Substitutions in a minibinder against a Paenibacillus protein

The target is annotated as a peptide ABC transporter substrate-binding protein from Paenibacillus. Its site is a mainly helical surface of small, polar, aromatic and charged residues, bordered by loops and strands. All structures and binding effects here are computed, not measured.

Target sequence: MGTSVVEALEQLKMTGVRMTPQRHAILTYLMDAMTHPTADEIHKSLSPQFPSMSVATIYNNLRLFVEAGLVRELTYGDDSSRFDADLSDHYHAICKSCGTIVDFEHPPLLEVERVASKETGFVVEGHRMEIYGLCGECSTAGNTH

Starting binder sequence: SRRLKRLVYRYADIKKAAGGNLRAAFAAFKEYLIRNYGMSPAEFERYFGRAVEREDEDAFLDGLSAWVLQ

Computed backbone of the complex, before any changes:
Amino acid sequence: MGTSVVEALEQLKMTGVRMTPQRHAILTYLMDAMTHPTADEIHKSLSPQFPSMSVATIYNNLRLFVEAGLVRELTYGDDSSRFDADLSDHYHAICKSCGTIVDFEHPPLLEVERVASKETGFVVEGHRMEIYGLCGECSTAGNTH
Amino acid sequence: SRRLKRLVYRYADIKKAAGGNLRAAFAAFKEYLIRNYGMSPAEFERYFGRAVEREDEDAFLDGLSAWVLQ
């Protein structure tokens, strides 16, 4: 069960951020969509409700959400950043052909962190991991005789 | 675009350092654009002048978008 929009808005208010209808709508979209949209995709989806809202305004709000810990920014190579409001323990698989990002659940890879701590002497504070390859559709499309 | 995102994030950081004060954030971002992108005063006035006069952050960000896409 992810964080509710009400709880997320209360967390933002604790940081002194003024709430606007646009800010509320962007956060709600991210939390309800269960996808990893780009800022352009958010803009397209919210244009009927906020026809004057620019992509720049969306980036400004996304920055606030990332800084408040409500949203994770996913940047892979030179692709546009994608944004994920689901902060639960999960990892991402990225299709190298079509760029789709699919969530999969796995407990945190704590054994990897433990090995790294032992091998390097680091006080390990976390890790990032992504799987890359071909999604089912792209893998099937690539099968030829 | 990556350039637009980077500039908006820089603006957001400058605004945070200015305690959320819009006029201070606009002035500091103007200096950032002059210093790092060679923006002239006339160019800044063209894209941002009305937004600064009105303290309209959304209009300011619209100006940034327009400038980047030119």

The 70-residue binder meets the site with helices 1 and 4. Each step modifies the template, meaning the best design so far, and is compared with it. Substitutions are always in the binder.

The first step combines Asp13→Asn and Asp62→Gln. Once they are in the sequence, predicted affinity is far lower. Asp13 in helix 1 forms a salt bridge with the target's Arg63, and Asp62 in helix 4 hydrogen-bonds to its Ser54. Neutral amides cannot form salt bridges, which may matter, but the variant has no reliable placement on the target to examine. The starting design remains the template.

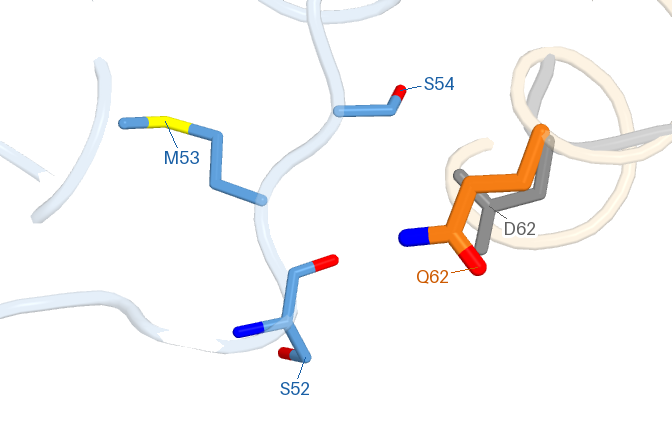
Asp62→Gln overlaid on the template's pose near target Ser52 and Ser54, with the old side chain gray, the new one orange and target residues blue. Only one of the repeated predictions is pictured each time, with dashes for its possible hydrogen bonds; the text counts only contacts that most of the models share.

Next, Ser1→Leu with Leu4→Phe seems to diminish modelled affinity sharply. Ser1, in the terminal loop, only grazes the target's Tyr59, while Leu4 in helix 1 rests on its Ala56. A ring might crowd that contact, but no dependable complex emerges. Both are discarded.

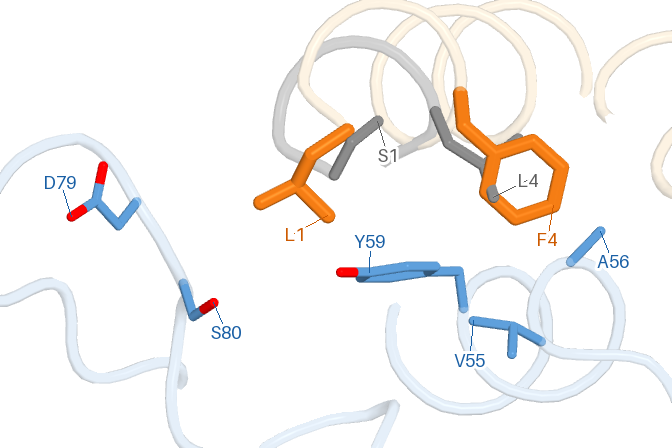
Ser1→Leu and Leu4→Phe near target Val55, Ala56 and Tyr59.

Scoring Val8→Phe with Asp13→Tyr suggests much poorer predicted binding. Val8 in helix 1 nestles against the target's Ala56, Tyr59 and Asn60, where a ring may not fit, and tyrosine removes the charge facing its Arg63. Either could explain why the binder's position becomes uncertain. The template stands.

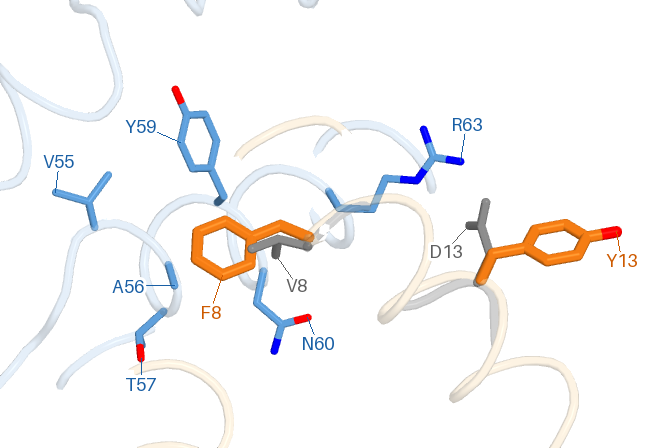
Val8→Phe and Asp13→Tyr overlaid on the template's pose near target Ala56, Tyr59, Asn60 and Arg63.

With Tyr9→Asp and Ala12→Val in helix 1, affinity is expected to fall steeply. Tyr9 lies against the target's Tyr59, Arg63 and Glu73, hydrogen-bonding to the last, and Ala12 touches its Arg63. Aspartate would replace that broad ring with a negative charge near another. This is a plausible cause, though no trustworthy pose confirms it, and neither is kept.

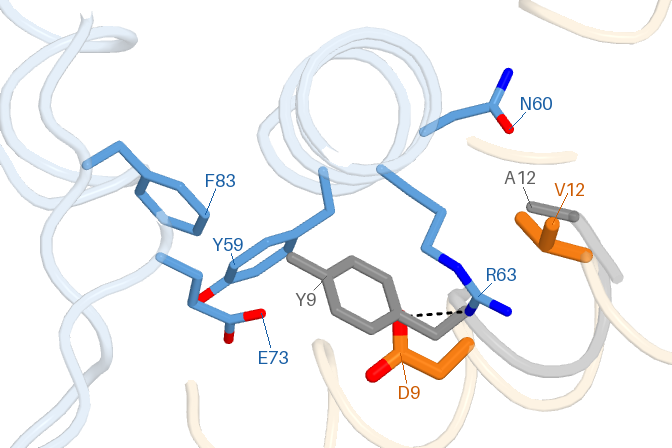
Tyr9→Asp and Ala12→Val near target Tyr59, Arg63 and Glu73.

Lys5→Phe with Leu61→Gly appears to weaken predicted binding greatly. Lys5 in helix 1 leans on the target's Tyr59, pairs with its Glu73 and hydrogen-bonds to its Ser81. Leu61 in helix 4 covers target Ala56, Thr57 and Asn60. Phenylalanine cannot make lysine's polar bonds, and glycine has no side chain to pack, so either may account for the unresolved pose. Both are dropped.

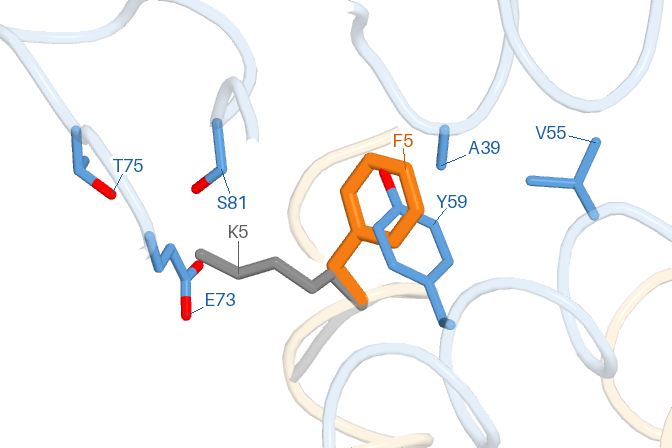
Lys5→Phe overlaid on the template's pose near target Tyr59, Glu73 and Ser81.

Evaluating Ala12→His with Asp13→Glu points to far poorer modelled binding. Both original residues contact the target's Arg63, and Asp13 also sits near the like charge of its Glu67. Glutamate keeps the charge but extends it, perhaps awkwardly. Without a credible complex the cause stays open, and the template is unchanged.

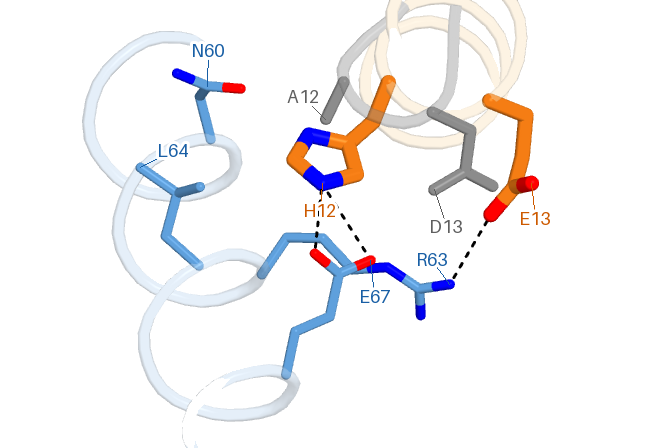
Ala12→His and Asp13→Glu near target Arg63 and Glu67.

Once Tyr9→Phe and Leu61→Phe are in place, computed affinity is much lower. The first removes the hydroxyl that bonds to the target's Glu73, and the second enlarges the side chain over its Ala56, Thr57 and Asn60. The binder finds no convincing position, and this step cannot separate the two effects. The pair is set aside.

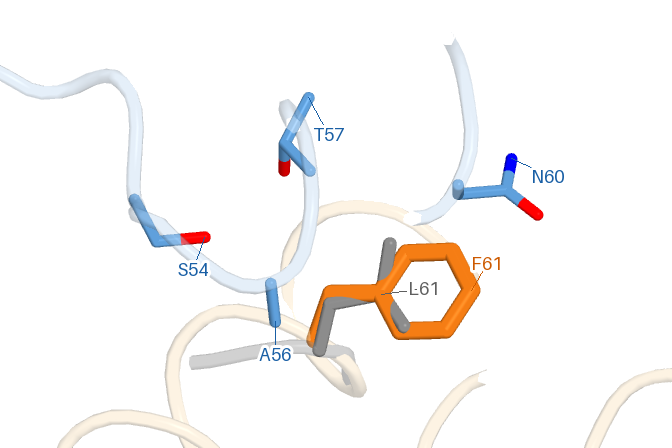
Leu61→Phe near target Ala56, Thr57 and Asn60.

Leu4→Trp with Asp62→Thr seems to cut predicted affinity severely. Tryptophan is much bulkier than the leucine on the target's Ala56, and threonine may not preserve the hydrogen bond to its Ser54. The pose is again unreliable and neither is retained. Both rings tried at position 4 hint at limited room, though each came with a second change.

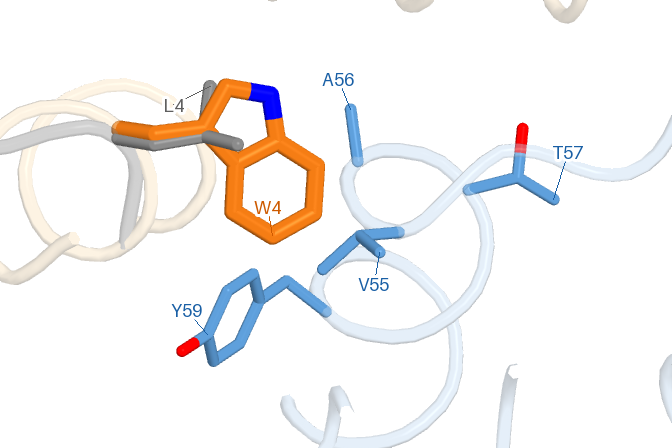
Leu4→Trp overlaid on the template's pose near target Val55, Ala56 and Tyr59.

Scoring Arg2→Glu with Asp62→Glu suggests better predicted binding. In helix 1, Arg2 gives up a salt bridge with the target's Asp78, and Glu2 merely brushes its Ser80 and Ser81. Glu62 trades the hydrogen bond to target Ser54 for light contact with Ser52 and Ser54. The binder's Lys16 also loses its salt bridge to target Glu67. These contacts do not explain the gain, but the variant becomes the template.

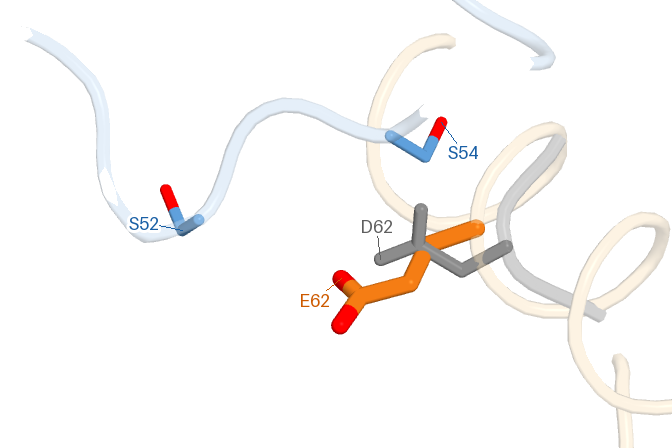
Asp62→Glu near target Ser52 and Ser54.

With Ser1→Phe and Asp13→Glu added, affinity is predicted to be far lower. Ser1 only skims the target's Asp40 and Tyr59, while Asp13 still pairs with its Arg63. No reliable complex results, and both are rejected. Glu13 has now appeared in two steep losses, which casts suspicion on the longer acid without isolating it.

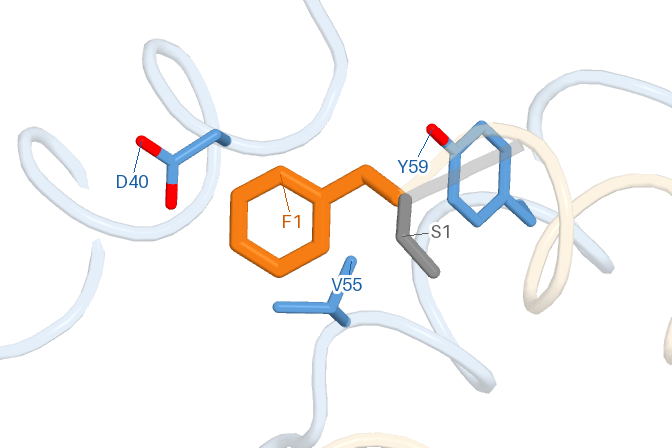
Ser1→Phe near target Asp40, Val55 and Tyr59.

Ala12→Phe on its own seems to enhance modelled affinity. In the current template, alanine hardly reaches the target's Asn60 and Arg63, whereas the ring lies across its Arg63, Leu64 and Glu67. Charged side chains have hydrocarbon stems, so together with leucine they can offer a greasy patch, and covering it probably helps. The binder's Lys16 regains its salt bridge to target Glu67, and Asp13 is no longer close to that acid. Phe12 joins the template.

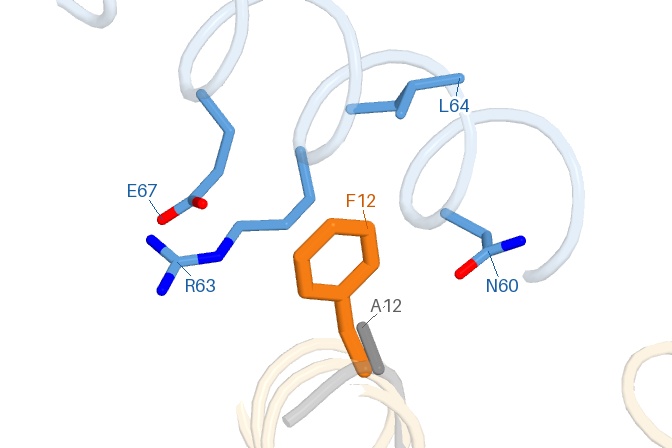
Ala12→Phe near target Arg63, Leu64 and Glu67.

Scoring Leu61→Phe with Ser65→Asp, both in helix 4, suggests that predicted binding is stronger. Phe61 covers the same target residues as leucine: Ala56, Thr57 and Asn60. Ser65 has only glancing contacts, but Asp65 presses against the target's Ser54 and Val55 and hydrogen-bonds to the backbone of its Val55 and Ala56. Backbone NH groups at the start of a helix are good partners for a carboxylate, a likely benefit here, although the gain belongs to the pair. Both are carried forward. Since Phe61 is tolerated, Tyr9→Phe becomes the likelier cause of their earlier joint loss, albeit on a different template.

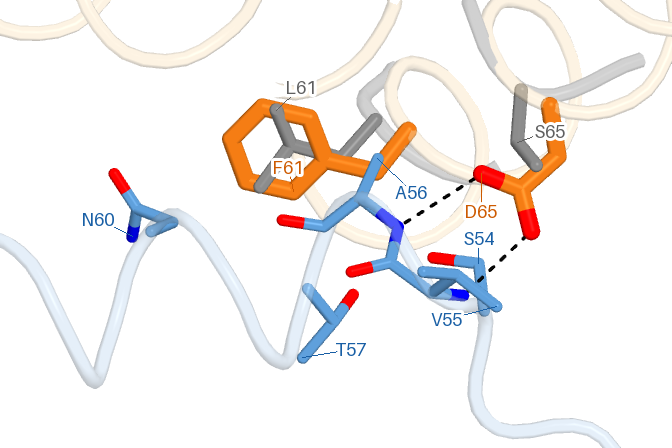
Leu61→Phe and Ser65→Asp near target Ser54, Val55, Ala56, Thr57 and Asn60.

Once Phe12→Tyr is in the sequence, predicted affinity is about the same. The ring keeps its contacts with the target's Arg63, Leu64 and Glu67, and the hydroxyl adds a hydrogen bond to Glu67. That bond may do little more than replace bonds to water. The template keeps Phe12.

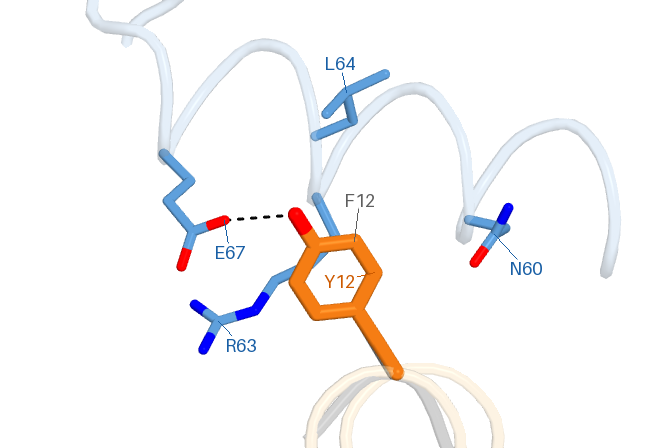
Phe12→Tyr near target Arg63, Leu64 and Glu67.

Asp65→His appears to diminish computed affinity drastically. Histidine loses the backbone hydrogen bonds to the target's Val55 and Ala56 and keeps only a faint contact with Val55. This single change supports the idea that a compact hydrogen-bond acceptor suits the start of that target helix. Asp65 stays.

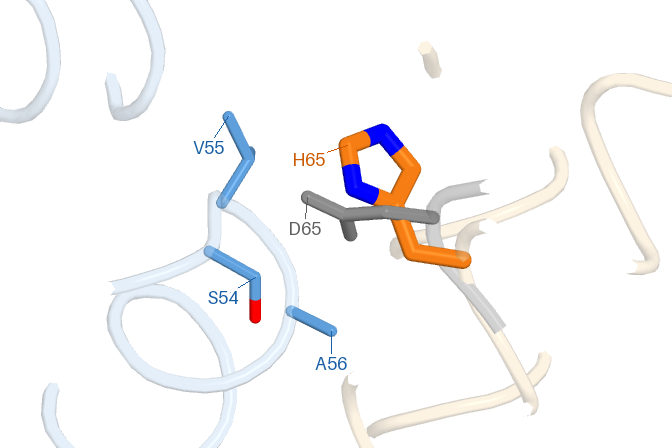
Asp65→His near target Ser54, Val55 and Ala56.

Scoring Asp13→Ile suggests poorer modelled binding. The salt bridge with the target's Arg63 disappears, isoleucine finds no lasting contact, and the binder's Tyr9 no longer rests on target Tyr59. The acid therefore seems to contribute directly, and perhaps also steadies the neighboring packing. Asp13 is retained.

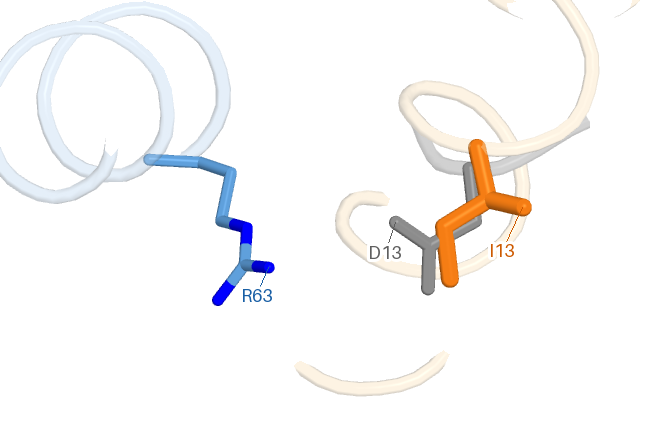
Asp13→Ile near target Arg63.

With Lys5→Leu and Glu62→Tyr, affinity is expected to be lower. Leucine still lies on the target's Tyr59 but forfeits the bonds to its Glu73 and Ser81, and the binder's Tyr9 again loses its packing on Tyr59. Tyr62, like glutamate, just grazes target Ser52 and Ser54. The contacts point toward position 5, though the two effects are not separated. Neither is adopted.

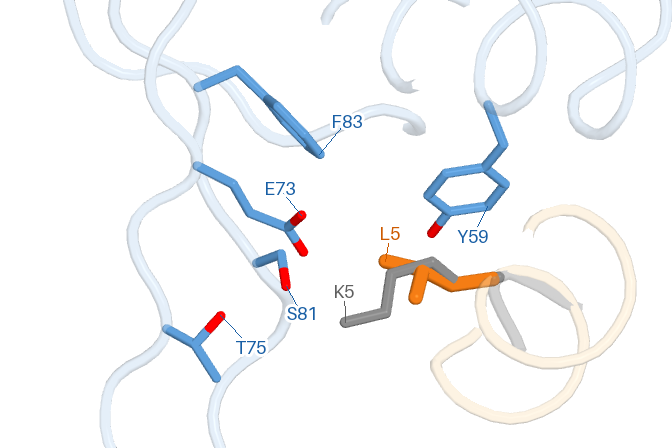
Lys5→Leu near target Tyr59, Glu73 and Ser81.

The best design carries Arg2→Glu, Ala12→Phe, Leu61→Phe, Asp62→Glu and Ser65→Asp. It is predicted to bind far better than the starting design, with a confidently modelled interface.

Final binder sequence: SERLKRLVYRYFDIKKAAGGNLRAAFAAFKEYLIRNYGMSPAEFERYFGRAVEREDEDAFFEGLDAWVLQ

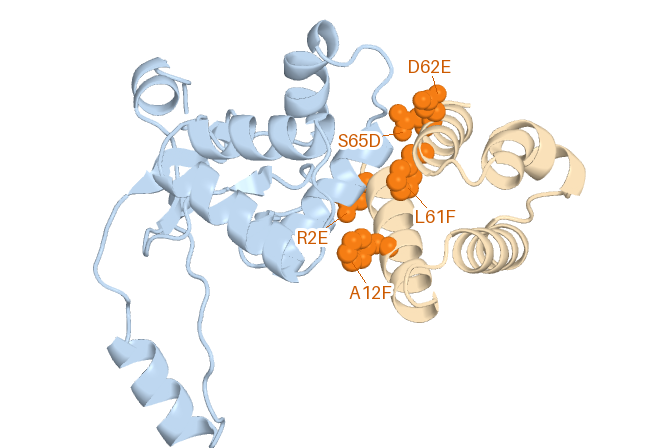
The whole final complex, with the target pale blue, the binder pale orange and side chains that differ from the start as orange spheres.

For this target, the predictions favor close packing along its helix, flanked by matched polar groups. In binder helix 1, the modest aliphatic side chains of Leu4 and Val8 cover target Ala56 and Tyr59, and position 12 suits phenylalanine or tyrosine over target Arg63, Leu64 and Glu67. Lys5 and Tyr9 combine packing on target Tyr59 with bonds to its Glu73, while Asp13 and Lys16 complement its Arg63 and Glu67. In binder helix 4, a large hydrophobic residue at 61 covers target Ala56, Thr57 and Asn60, and aspartate at 65 engages the backbone of its Val55 and Ala56.

The clearest things to avoid are histidine at binder position 65 and a hydrophobic replacement for Asp13. On the weaker evidence of paired substitutions, the predictions also disfavor large hydrophobic residues at 1, rings at 4 and 8, valine or histidine at 12, glutamate at 13, glycine at 61, and losing the charge of Lys5 or the hydroxyl of Tyr9.